# Side-chain requirements of a minibinder against a DUF4326 protein

## The target and its site

The target was a DUF4326 domain-containing protein from Pseudomonadota, and the sequence used may represent only one domain of it.

Target sequence: MFRGHHKGALVPERVQLSRAKGWRMPENTVKVDRTTKWVNPFVPGKPVPVGPMKGQMVTDKRHAYMLYRSFAPLNPGLMAAARAELAGKNLACWCSKDDPYEDACHAAVLLELANAE

Starting sequence of the 75-residue helical minibinder: ESEVERLLKKLLRALAEAGLSEKAKERGMDWRVEMVEFAIEEGDDKEAREDLKILVNAVKENVGFDFEAALKAEQ

The predicted pose of the binder on its target:
């Protein structure tokens, strides 16, 4: 089974931004950090501002991630923008790539939503 | 009516008058507006101001509408 060898070409992936001199954004990559419209609205330690859990407290990074994952599909404008602008593209953010997917990285949510079926 | 609430209403009206409401929605500004509205409803003026600043900057960068310039033009 050879799917794993070329997964990046078929499934766009997260890229970690760097401030290192000489670092350049890879081709076919869009920045989705907090300076862009793609910022995650759910912040640990603050109340949930939008969506069906509005008013509850965001307890930690994993909770923020799960809230974003459930919220984003409920917003037609965000879904349309993600599909139009992010489909087929790598997404760059500042979060570490060590083990970021489950706890704090909304970019993983955007990858999934923009490229879904 | 708080200053943030007044400014948010002005922003939305200005976008509509400029014919940019659909572009803003396509570029994902609608839920950012909801964030500001929520902070206003909670009475969290500090959060509302921060969220409005983010919204204004995102609109300028991603929709091409300079709200600060539009406010200045009204004076």
């Amino acid at each position: 089974m050879f799917r794993g060898h070329h997964k990046g070409a078929l499934v766009p992936e997260r890229v970690q931004l760097s401030r290192a001199k000489g670092w350049r954004m890879p081709e076919n990559t869009v920045k989705v950090d907090r300076t862009t419209k793609w910022v995650n609205p759910f912040v640990p330690g603050k109340p949930v501002p939008v969506g069906p859990m509005k008013g509850q407290m965001v307890t930690d990074k994993r909770h923020a991630y799960m809230l974003y994952r459930s919220f984003a599909p409920l917003n037609p404008g965000l879904m349309a923008a993600a599909r139009a602008e992010l489909a087929g593209k790598n997404l760059a953010c500042w979060c570490s790539k060590d083990d970021p997917y489950e706890d704090a990285c909304h970019a993983a949510v955007l990858l999934e939503l923009a490229n879904a079926e | 009516e708080s200053e943030v609430e007044r400014l948010l209403k002005k922003l939305l009206r200005a976008l509509a008058e400029a014919g940019l409401s659909e572009k803003a929605k396509e570029r994902g500004m609608d839920w950012r507006v909801e964030m500001v509205e929520f902070a206003i409803e909670e009475g969290d003026d500090k959060e509302a101001r921060e969220d409005l600043k983010i919204l204004v900057n995102a609109v300028k960068e991603n929709v091409g509408f300079d709200f600060e310039a539009a406010l200045k033009a009204e004076q």

The site on the target comprised a loop running from Arg34 to Pro41, a stretch of strand and loop from Lys46 to Gly55, and a largely helical region between Phe71 and Glu85. All structures and binding outcomes described here were computed, and none was measured.

In the starting model, binder helix 3 placed Trp31 against target Pro41 and Phe71, Met35 against Pro41, and Phe38 against the stretch around Pro49. Each variant was compared with the baseline, meaning the best design up to that point.

## The target loop around Lys37

Arg27Lys+Trp31Met+Ala58Asn was expected to enhance affinity greatly and became the baseline. Binder Arg27 had only grazed target Ala81, whereas Lys27 formed a salt bridge with Glu85 and a backbone hydrogen bond to Lys37. The flexible Met31 kept the tryptophan's contacts with target Pro41 and Phe71 and added Val39. Asn58, replacing an alanine with no stable contact, lay against target Thr36 and Lys37 and hydrogen-bonded to the backbone of Thr35 and Lys37. Binder Arg32 also moved from target Lys37 to the backbone of Arg34, and joined binder Met35 against Val39. A closer fit to the loop probably explained the gain, although no single substitution could be credited.

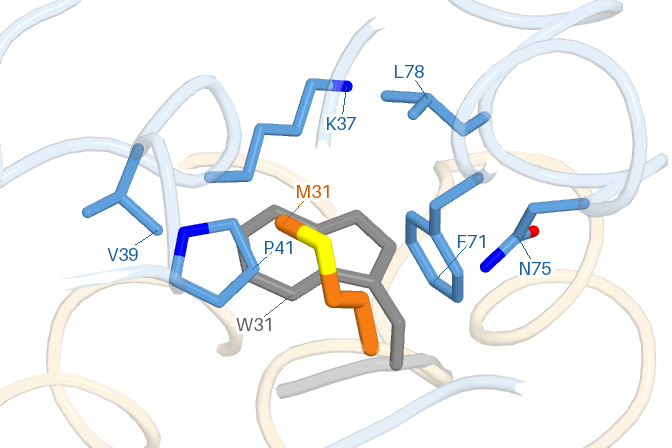
Trp31Met among target residues including Val39, Pro41 and Phe71, with the old side chain in gray, the new one in orange and target residues in blue. Each close-up shows one of several predicted models, with close polar atoms joined by dashes; the text follows the consensus of the predictions, so the two can differ.

Glu26Asp+Arg32Asn+Glu50Asn was predicted to be deleterious. Binder Arg32 had hydrogen-bonded to the backbone of target Arg34 and Thr36 while resting on Val39. The shorter Asn32 instead lay against target Lys37 and bonded to its backbone, and binder Ile54 lost contact with target Thr35. Binder position 26 stayed marginal and position 50 had no stable partner, so the loss of arginine's reach was the likeliest cause.

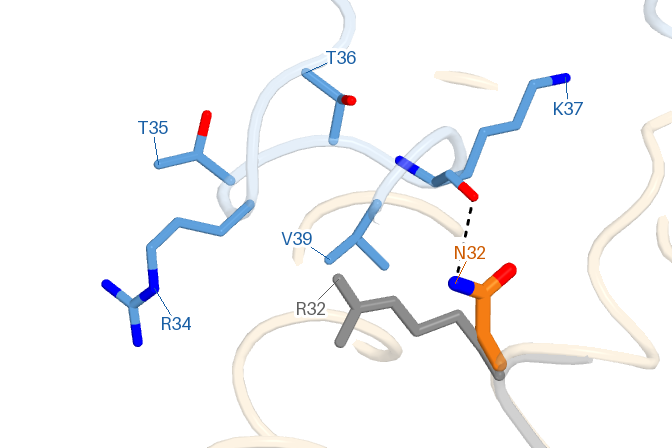
Arg32Asn beside target Arg34, Thr36, Lys37 and Val39.

## The Pro47–Lys54 surface and the Lys37 flank

A large reduction in affinity was expected for Phe38Val+Glu50Ile+Asn62Leu. No reliable pose emerged, leaving the new contacts unknown. In the baseline, binder Phe38 covered target Pro47, Val48, Pro49 and Lys54, and Asn62 hydrogen-bonded to target Lys37. Valine offers less surface than phenylalanine and a leucine side chain cannot hydrogen-bond, so either could have contributed.

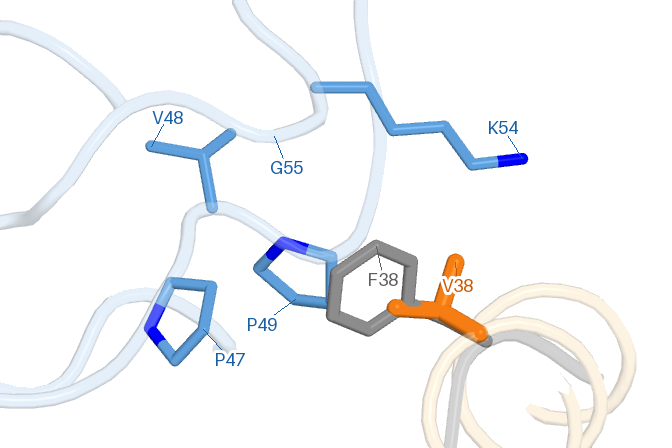
Phe38Val superimposed on the baseline pose, near target Pro47, Val48, Pro49 and Lys54.

Lys25Ser+Phe38Asp+Glu50Trp was predicted to be strongly deleterious, and its placement was also uncertain. Binder Lys25 had only skimmed target Gly77, and Glu50 had no lasting contact. Suspicion therefore fell on the exchange of a ring for a small carboxylate over a mostly nonpolar surface, though the other substitutions could not be excluded.

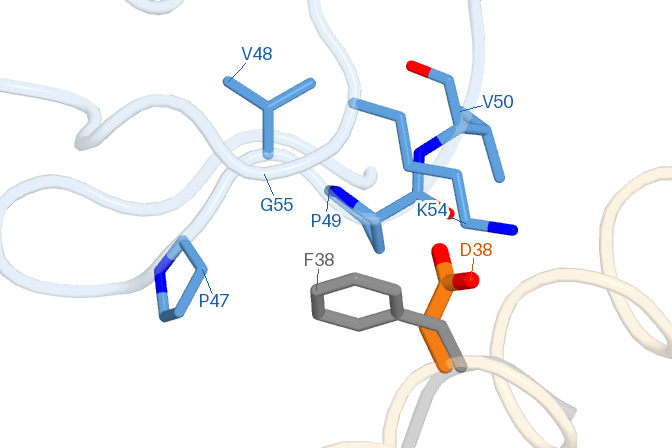
Phe38Asp overlaid on the baseline pose, with target Pro47 to Val50, Lys54 and Gly55.

For Lys27Asn+Glu34Asp+Glu42Lys, expected affinity fell sharply, again without a dependable pose. Binder Glu34 and Glu42 had been peripheral, near target Pro49 and Pro47 respectively. Neutral asparagine could not preserve the salt bridge from binder Lys27 to target Glu85, which offered a plausible but unproven explanation.

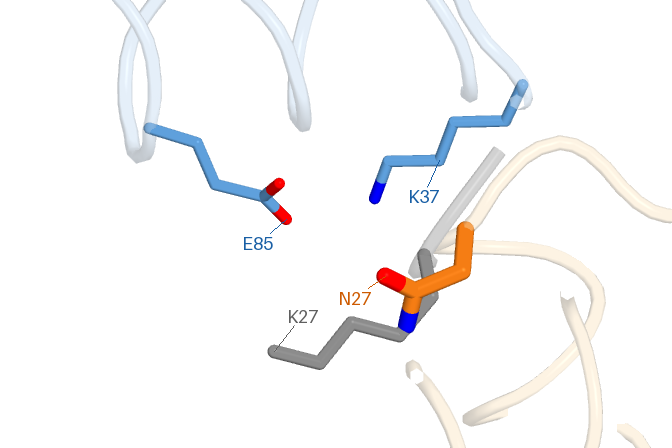
Lys27Asn placed on the baseline pose, with target Lys37 and Glu85.

Met29Leu was predicted to be beneficial and was carried forward into the baseline. Methionine and leucine alike rested against target Lys37 from binder helix 3. Elsewhere, binder Glu34 settled onto target Val50, while Asn58 lost its hydrogen bond to the Lys37 backbone. These changes did not clearly explain the gain, though the less flexible leucine may have offered a steadier surface to the lysine's hydrocarbon chain.

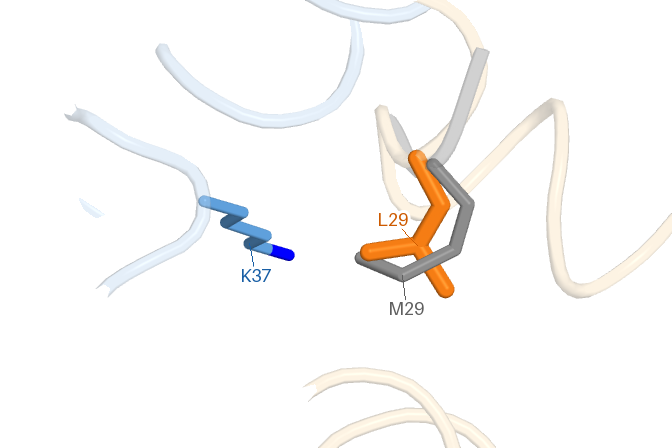
Met29Leu next to target Lys37.

Phe38His was expected to reduce affinity. Where binder Phe38 had spanned target Pro47, Val48, Pro49 and Lys54, histidine retained only Pro49. Aromatic rings stack well on prolines, and the smaller, more polar imidazole apparently covered this surface less effectively.

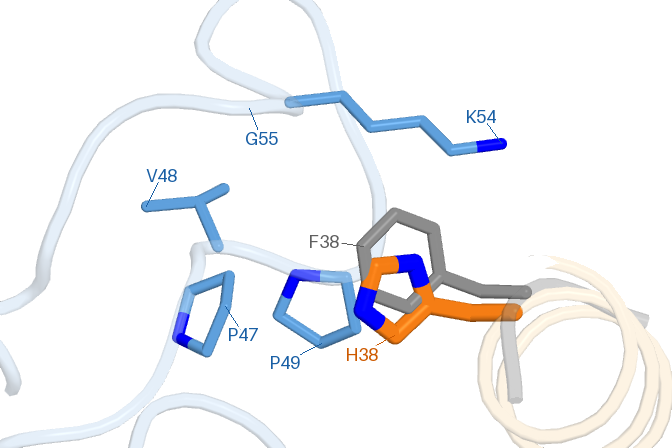
Phe38His facing target Pro47, Val48, Pro49 and Lys54.

Lys25His+Phe38Asp+Glu41Met was predicted to be deleterious. Binder Asp38 kept contact with target Pro49 and formed a salt bridge with Lys54, but left Pro47 and Val48 uncovered. Met41 gave up the salt bridge that binder Glu41 had made with the same lysine, and His25 remained marginal near target Gly77. The new ion pair may have offered partial compensation, but the earlier Asp38 variant had suffered a larger predicted loss, so the surrounding sequence seemed to matter too.

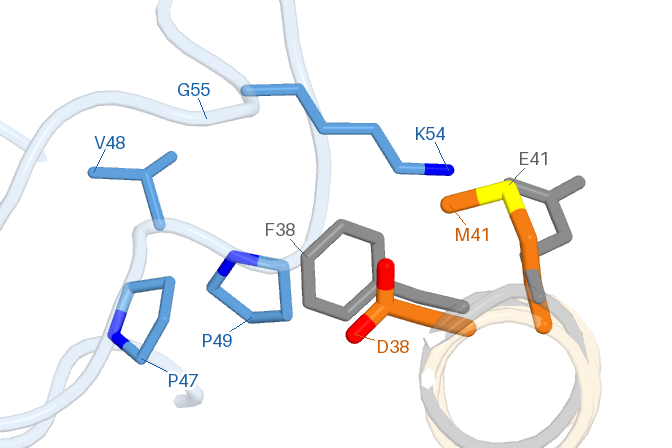
Phe38Asp+Glu41Met near target Pro47, Val48, Pro49 and Lys54.

Lys27Phe+Leu29Gln+Glu42Gln was expected to reduce affinity substantially. Binder Phe27 lay among target Lys37, Trp38, Gly77, Leu78 and Ala81, but lacked the salt bridge to Glu85 and the backbone hydrogen bond to Lys37. Gln29 scarcely reached target Lys37, and Gln42 stayed peripheral. Binder Met31 and Met35 also left target Val39, and Asn62 lost its hydrogen bond to Lys37. Broader nonpolar contact at position 27 apparently could not offset this loosening around the loop.

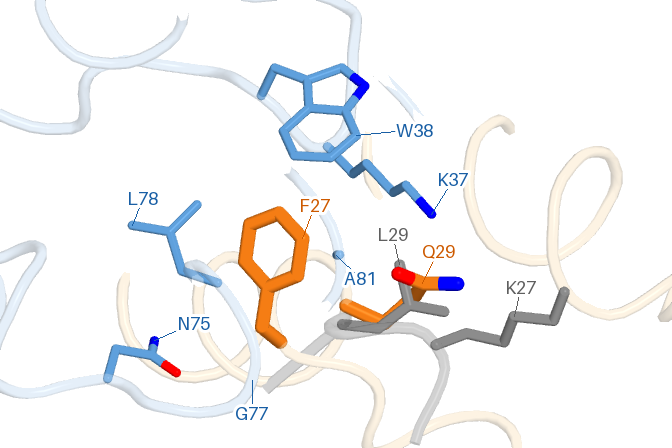
Lys27Phe+Leu29Gln with target Lys37, Trp38, Gly77, Leu78 and Ala81, the previous binder overlaid on the new pose.

Phe38Met alone was predicted to be strongly deleterious. Binder Met38 still touched target Pro47, Pro49 and Lys54, losing only Val48, while binder Glu42 and Asn58 gained contact with Pro47 and Lys37 respectively. The contacts did not explain why it fared worse than histidine. A flat, rigid ring may have suited this surface better than a flexible chain.

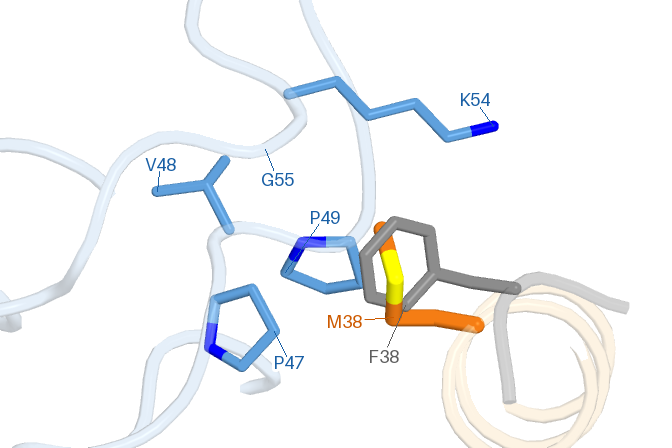
Phe38Met alongside target Pro47, Val48, Pro49 and Lys54.

With Glu26Pro+Phe38Leu+Ile54Val, a large loss of affinity was expected, and the binder could not be placed with confidence. Leucine removed the ring from the target's proline-rich surface, valine shortened a side chain that had rested on target Thr35, and proline might have disturbed binder helix 2. These effects could not be separated.

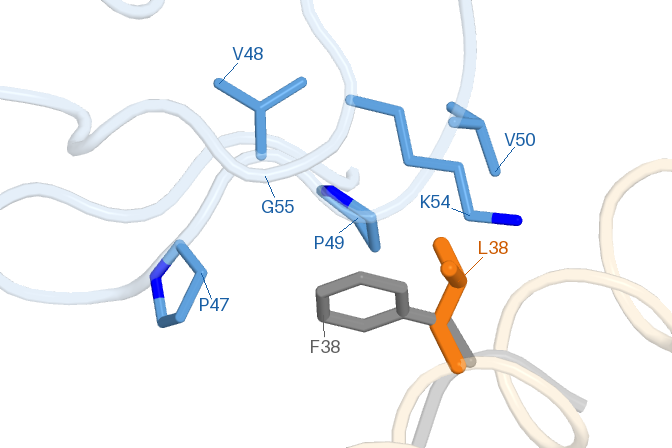
Phe38Leu superimposed on the baseline pose, beside target Pro47 to Val50 and Lys54.

## Charged contacts and the rim of the interface

Leu29Val+Glu34Ser+Asn62Asp was predicted to be deleterious. Binder Val29 remained against target Lys37, but Ser34 only brushed Pro49 and Val50, where glutamate had rested on the latter. Asp62 exchanged a hydrogen bond to target Lys37 for a salt bridge, while bringing negative charge close to target Glu85. That repulsion, or the smaller side chains, may have outweighed the new ion pair.

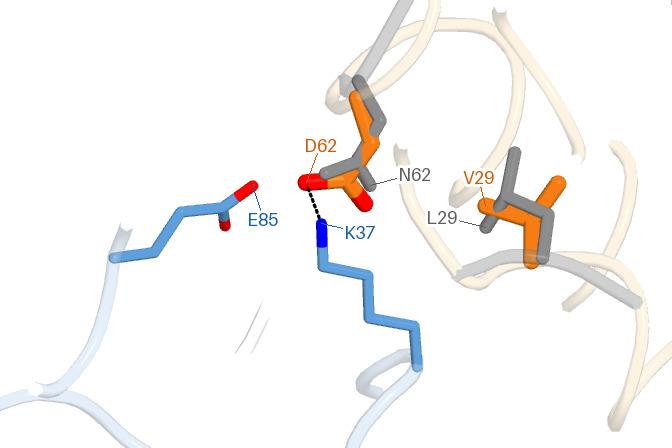
Leu29Val+Asn62Asp with target Lys37 and Glu85.

Lys25Gln was predicted to be neutral and was not retained. Either residue on binder helix 2 made only glancing contact with target Gly77, suggesting that this charge contributed little.

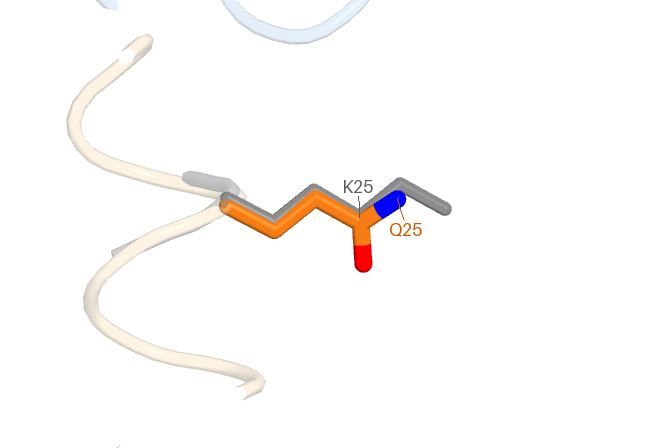
Lys25Gln, with no target residue near enough to be drawn.

Glu47Asp left expected affinity essentially unchanged, and the baseline kept its glutamate. The shorter acid on binder helix 4 preserved the salt bridge with target Lys46, perhaps because the flexible lysine accommodated the difference in length.

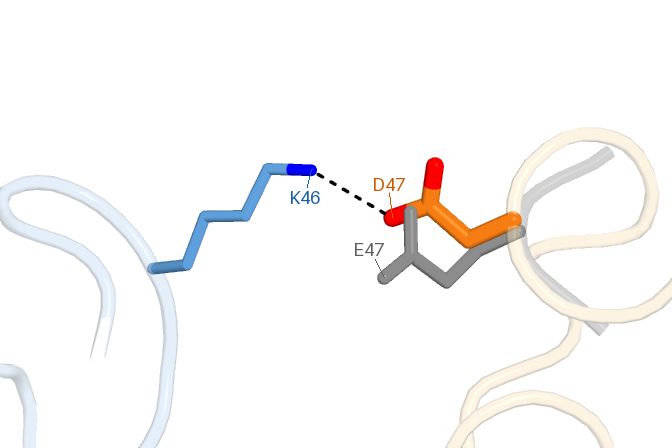
Glu47Asp opposite target Lys46.

Lys27Arg+Arg32Lys+Asn62Glu was expected to reduce affinity. Binder Arg27 and Lys32 preserved their predecessors' polar contacts, and Lys32 and Ile54 even added contact with target Lys37 and Arg34 respectively. However, Arg27 brought positive charge close to target Lys37, while Glu62, though salt-bridged to that lysine, approached target Glu85. With opposite charges so near each other on the target, attraction to one seemed to risk repulsion from the other.

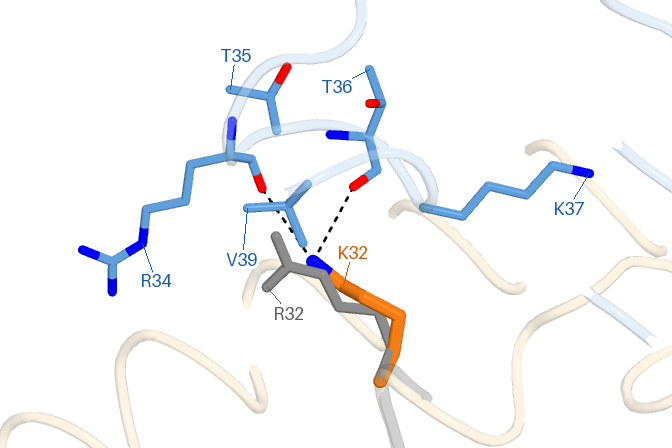
Arg32Lys along target Arg34 to Lys37 and Val39.

Lys27Leu+Phe38Tyr+Glu41Asp was predicted to be highly deleterious and yielded no trustworthy pose. Leucine removed the binder's charged partner for target Glu85, aspartate shortened its partner for Lys54, and tyrosine added a hydroxyl to the ring over the target prolines. Whether tyrosine alone would be tolerated remained unknown.

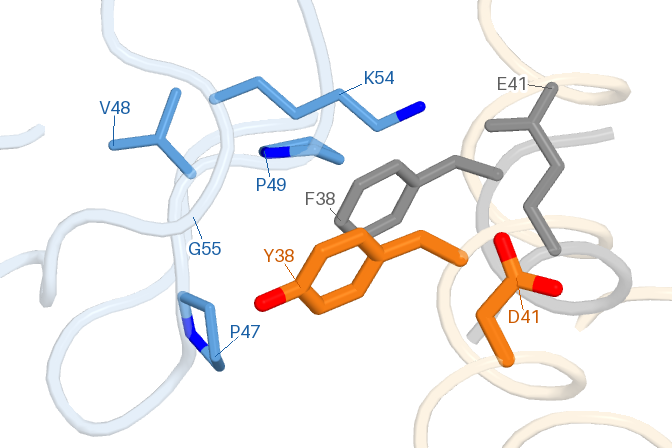
Phe38Tyr+Glu41Asp overlaid on the baseline pose, near target Pro47, Pro49 and Lys54.

Lys27Trp was expected to reduce affinity greatly. Binder Trp27 lay against target Lys37 but made neither the backbone hydrogen bond to it nor the salt bridge with Glu85. Binder Leu29 lost contact with Lys37, Asn62 lost its hydrogen bond there, Met31 left target Val39, and Arg32 approached the like-charged target Arg34. This isolated substitution suggested that a slender cation at position 27 helped seat the binder against the whole loop.

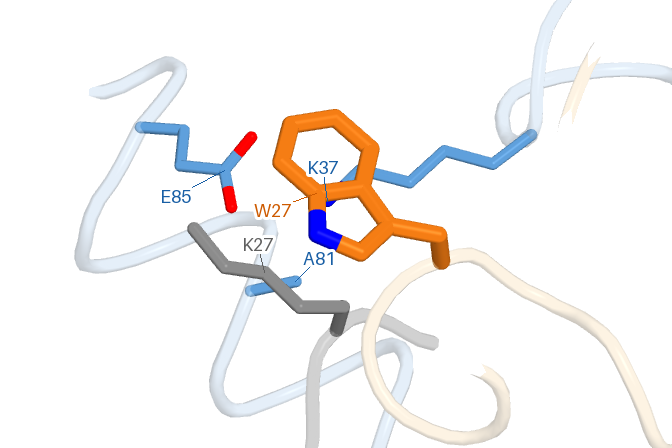
Lys27Trp with target Lys37, Ala81 and Glu85.

The charge reversal Glu26Arg was predicted to be neutral and did not enter the baseline. Like the glutamate before it, binder Arg26 only skirted target Gly77, Ala80 and Ala81, so it probably lay too far out on the rim for its charge to matter. Binder Asn58 regained its hydrogen bond to the backbone of target Lys37, without evident benefit.

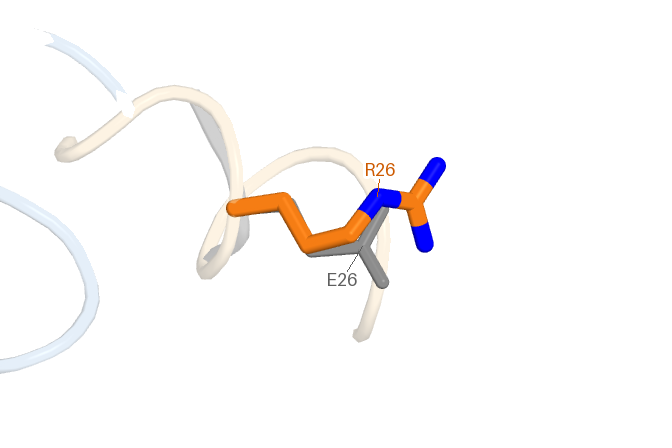
Glu26Arg, with no target residue lying close enough to appear.

Lys27Tyr+Glu41Asp+Glu47Leu was predicted to be strongly deleterious, and the binder shifted on the target. Its salt bridges to target Glu85, Lys54 and Lys46 disappeared. Tyr27 only grazed target Lys37, Asp41 had no stable partner, and Leu47 just reached target Arg34. Binder Leu29 also came away from Lys37, as did Met31 and Arg32 from Val39, consistent with the ion pairs having jointly helped to orient the binder.

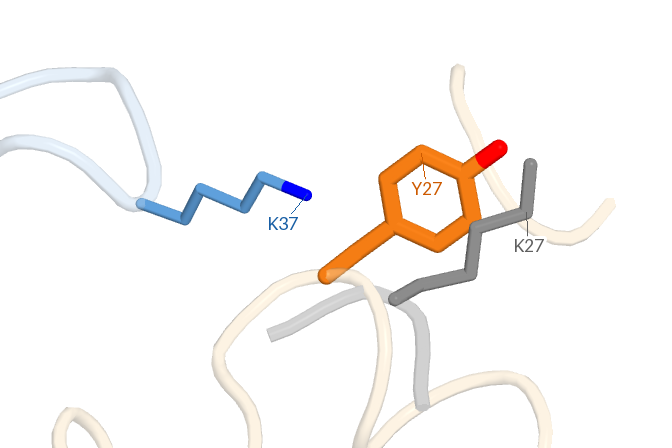
Lys27Tyr near target Lys37, with the previous binder superimposed on the new pose.

## The interface as a whole

The best design overall carried Arg27Lys+Met29Leu+Trp31Met+Ala58Asn. Its interface was modelled with confidence, and its affinity was expected to be greatly enhanced over that of the starting design.

Final sequence: ESEVERLLKKLLRALAEAGLSEKAKEKGLDMRVEMVEFAIEEGDDKEAREDLKILVNNVKENVGFDFEAALKAEQ

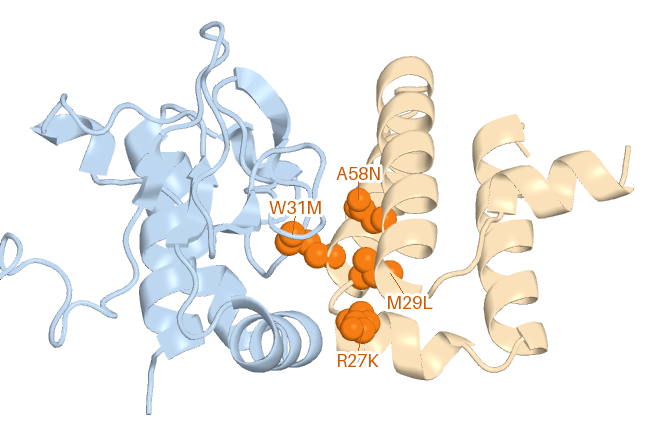
The whole final complex, with the target in pale blue, the binder in pale orange and side chains that differ from the start as orange spheres.

The predictions favored a binder that both enclosed the target loop around Lys37 and covered the Pro47–Lys54 surface. Single substitutions pointed most clearly to binder position 27, where lysine paired with target Glu85, and position 38, where phenylalanine lay across the target prolines. They also favored leucine over methionine at position 29, against target Lys37.

Other preferences rested mostly on combined substitutions or on modelled contacts alone. These included nonpolar methionines at binder positions 31 and 35 over target Val39 and Pro41, and Ile54 against Thr35. Binder Arg32 and Asn58 supplied hydrogen bonds to the loop backbone, and neutral Asn62 bonded to target Lys37. Acids at binder positions 41 and 47 met target Lys54 and Lys46, with either glutamate or aspartate serving at 47.

At the rim, binder positions 25 and 26 each tolerated a change of charge. Within the interface, the predictions favored avoiding aromatic or other uncharged residues at position 27 and smaller, more polar or more flexible replacements for Phe38. On the weaker evidence of combined substitutions, they also weighed against a short side chain at position 32 and against an acid at position 62, where pairing with target Lys37 brought negative charge close to target Glu85.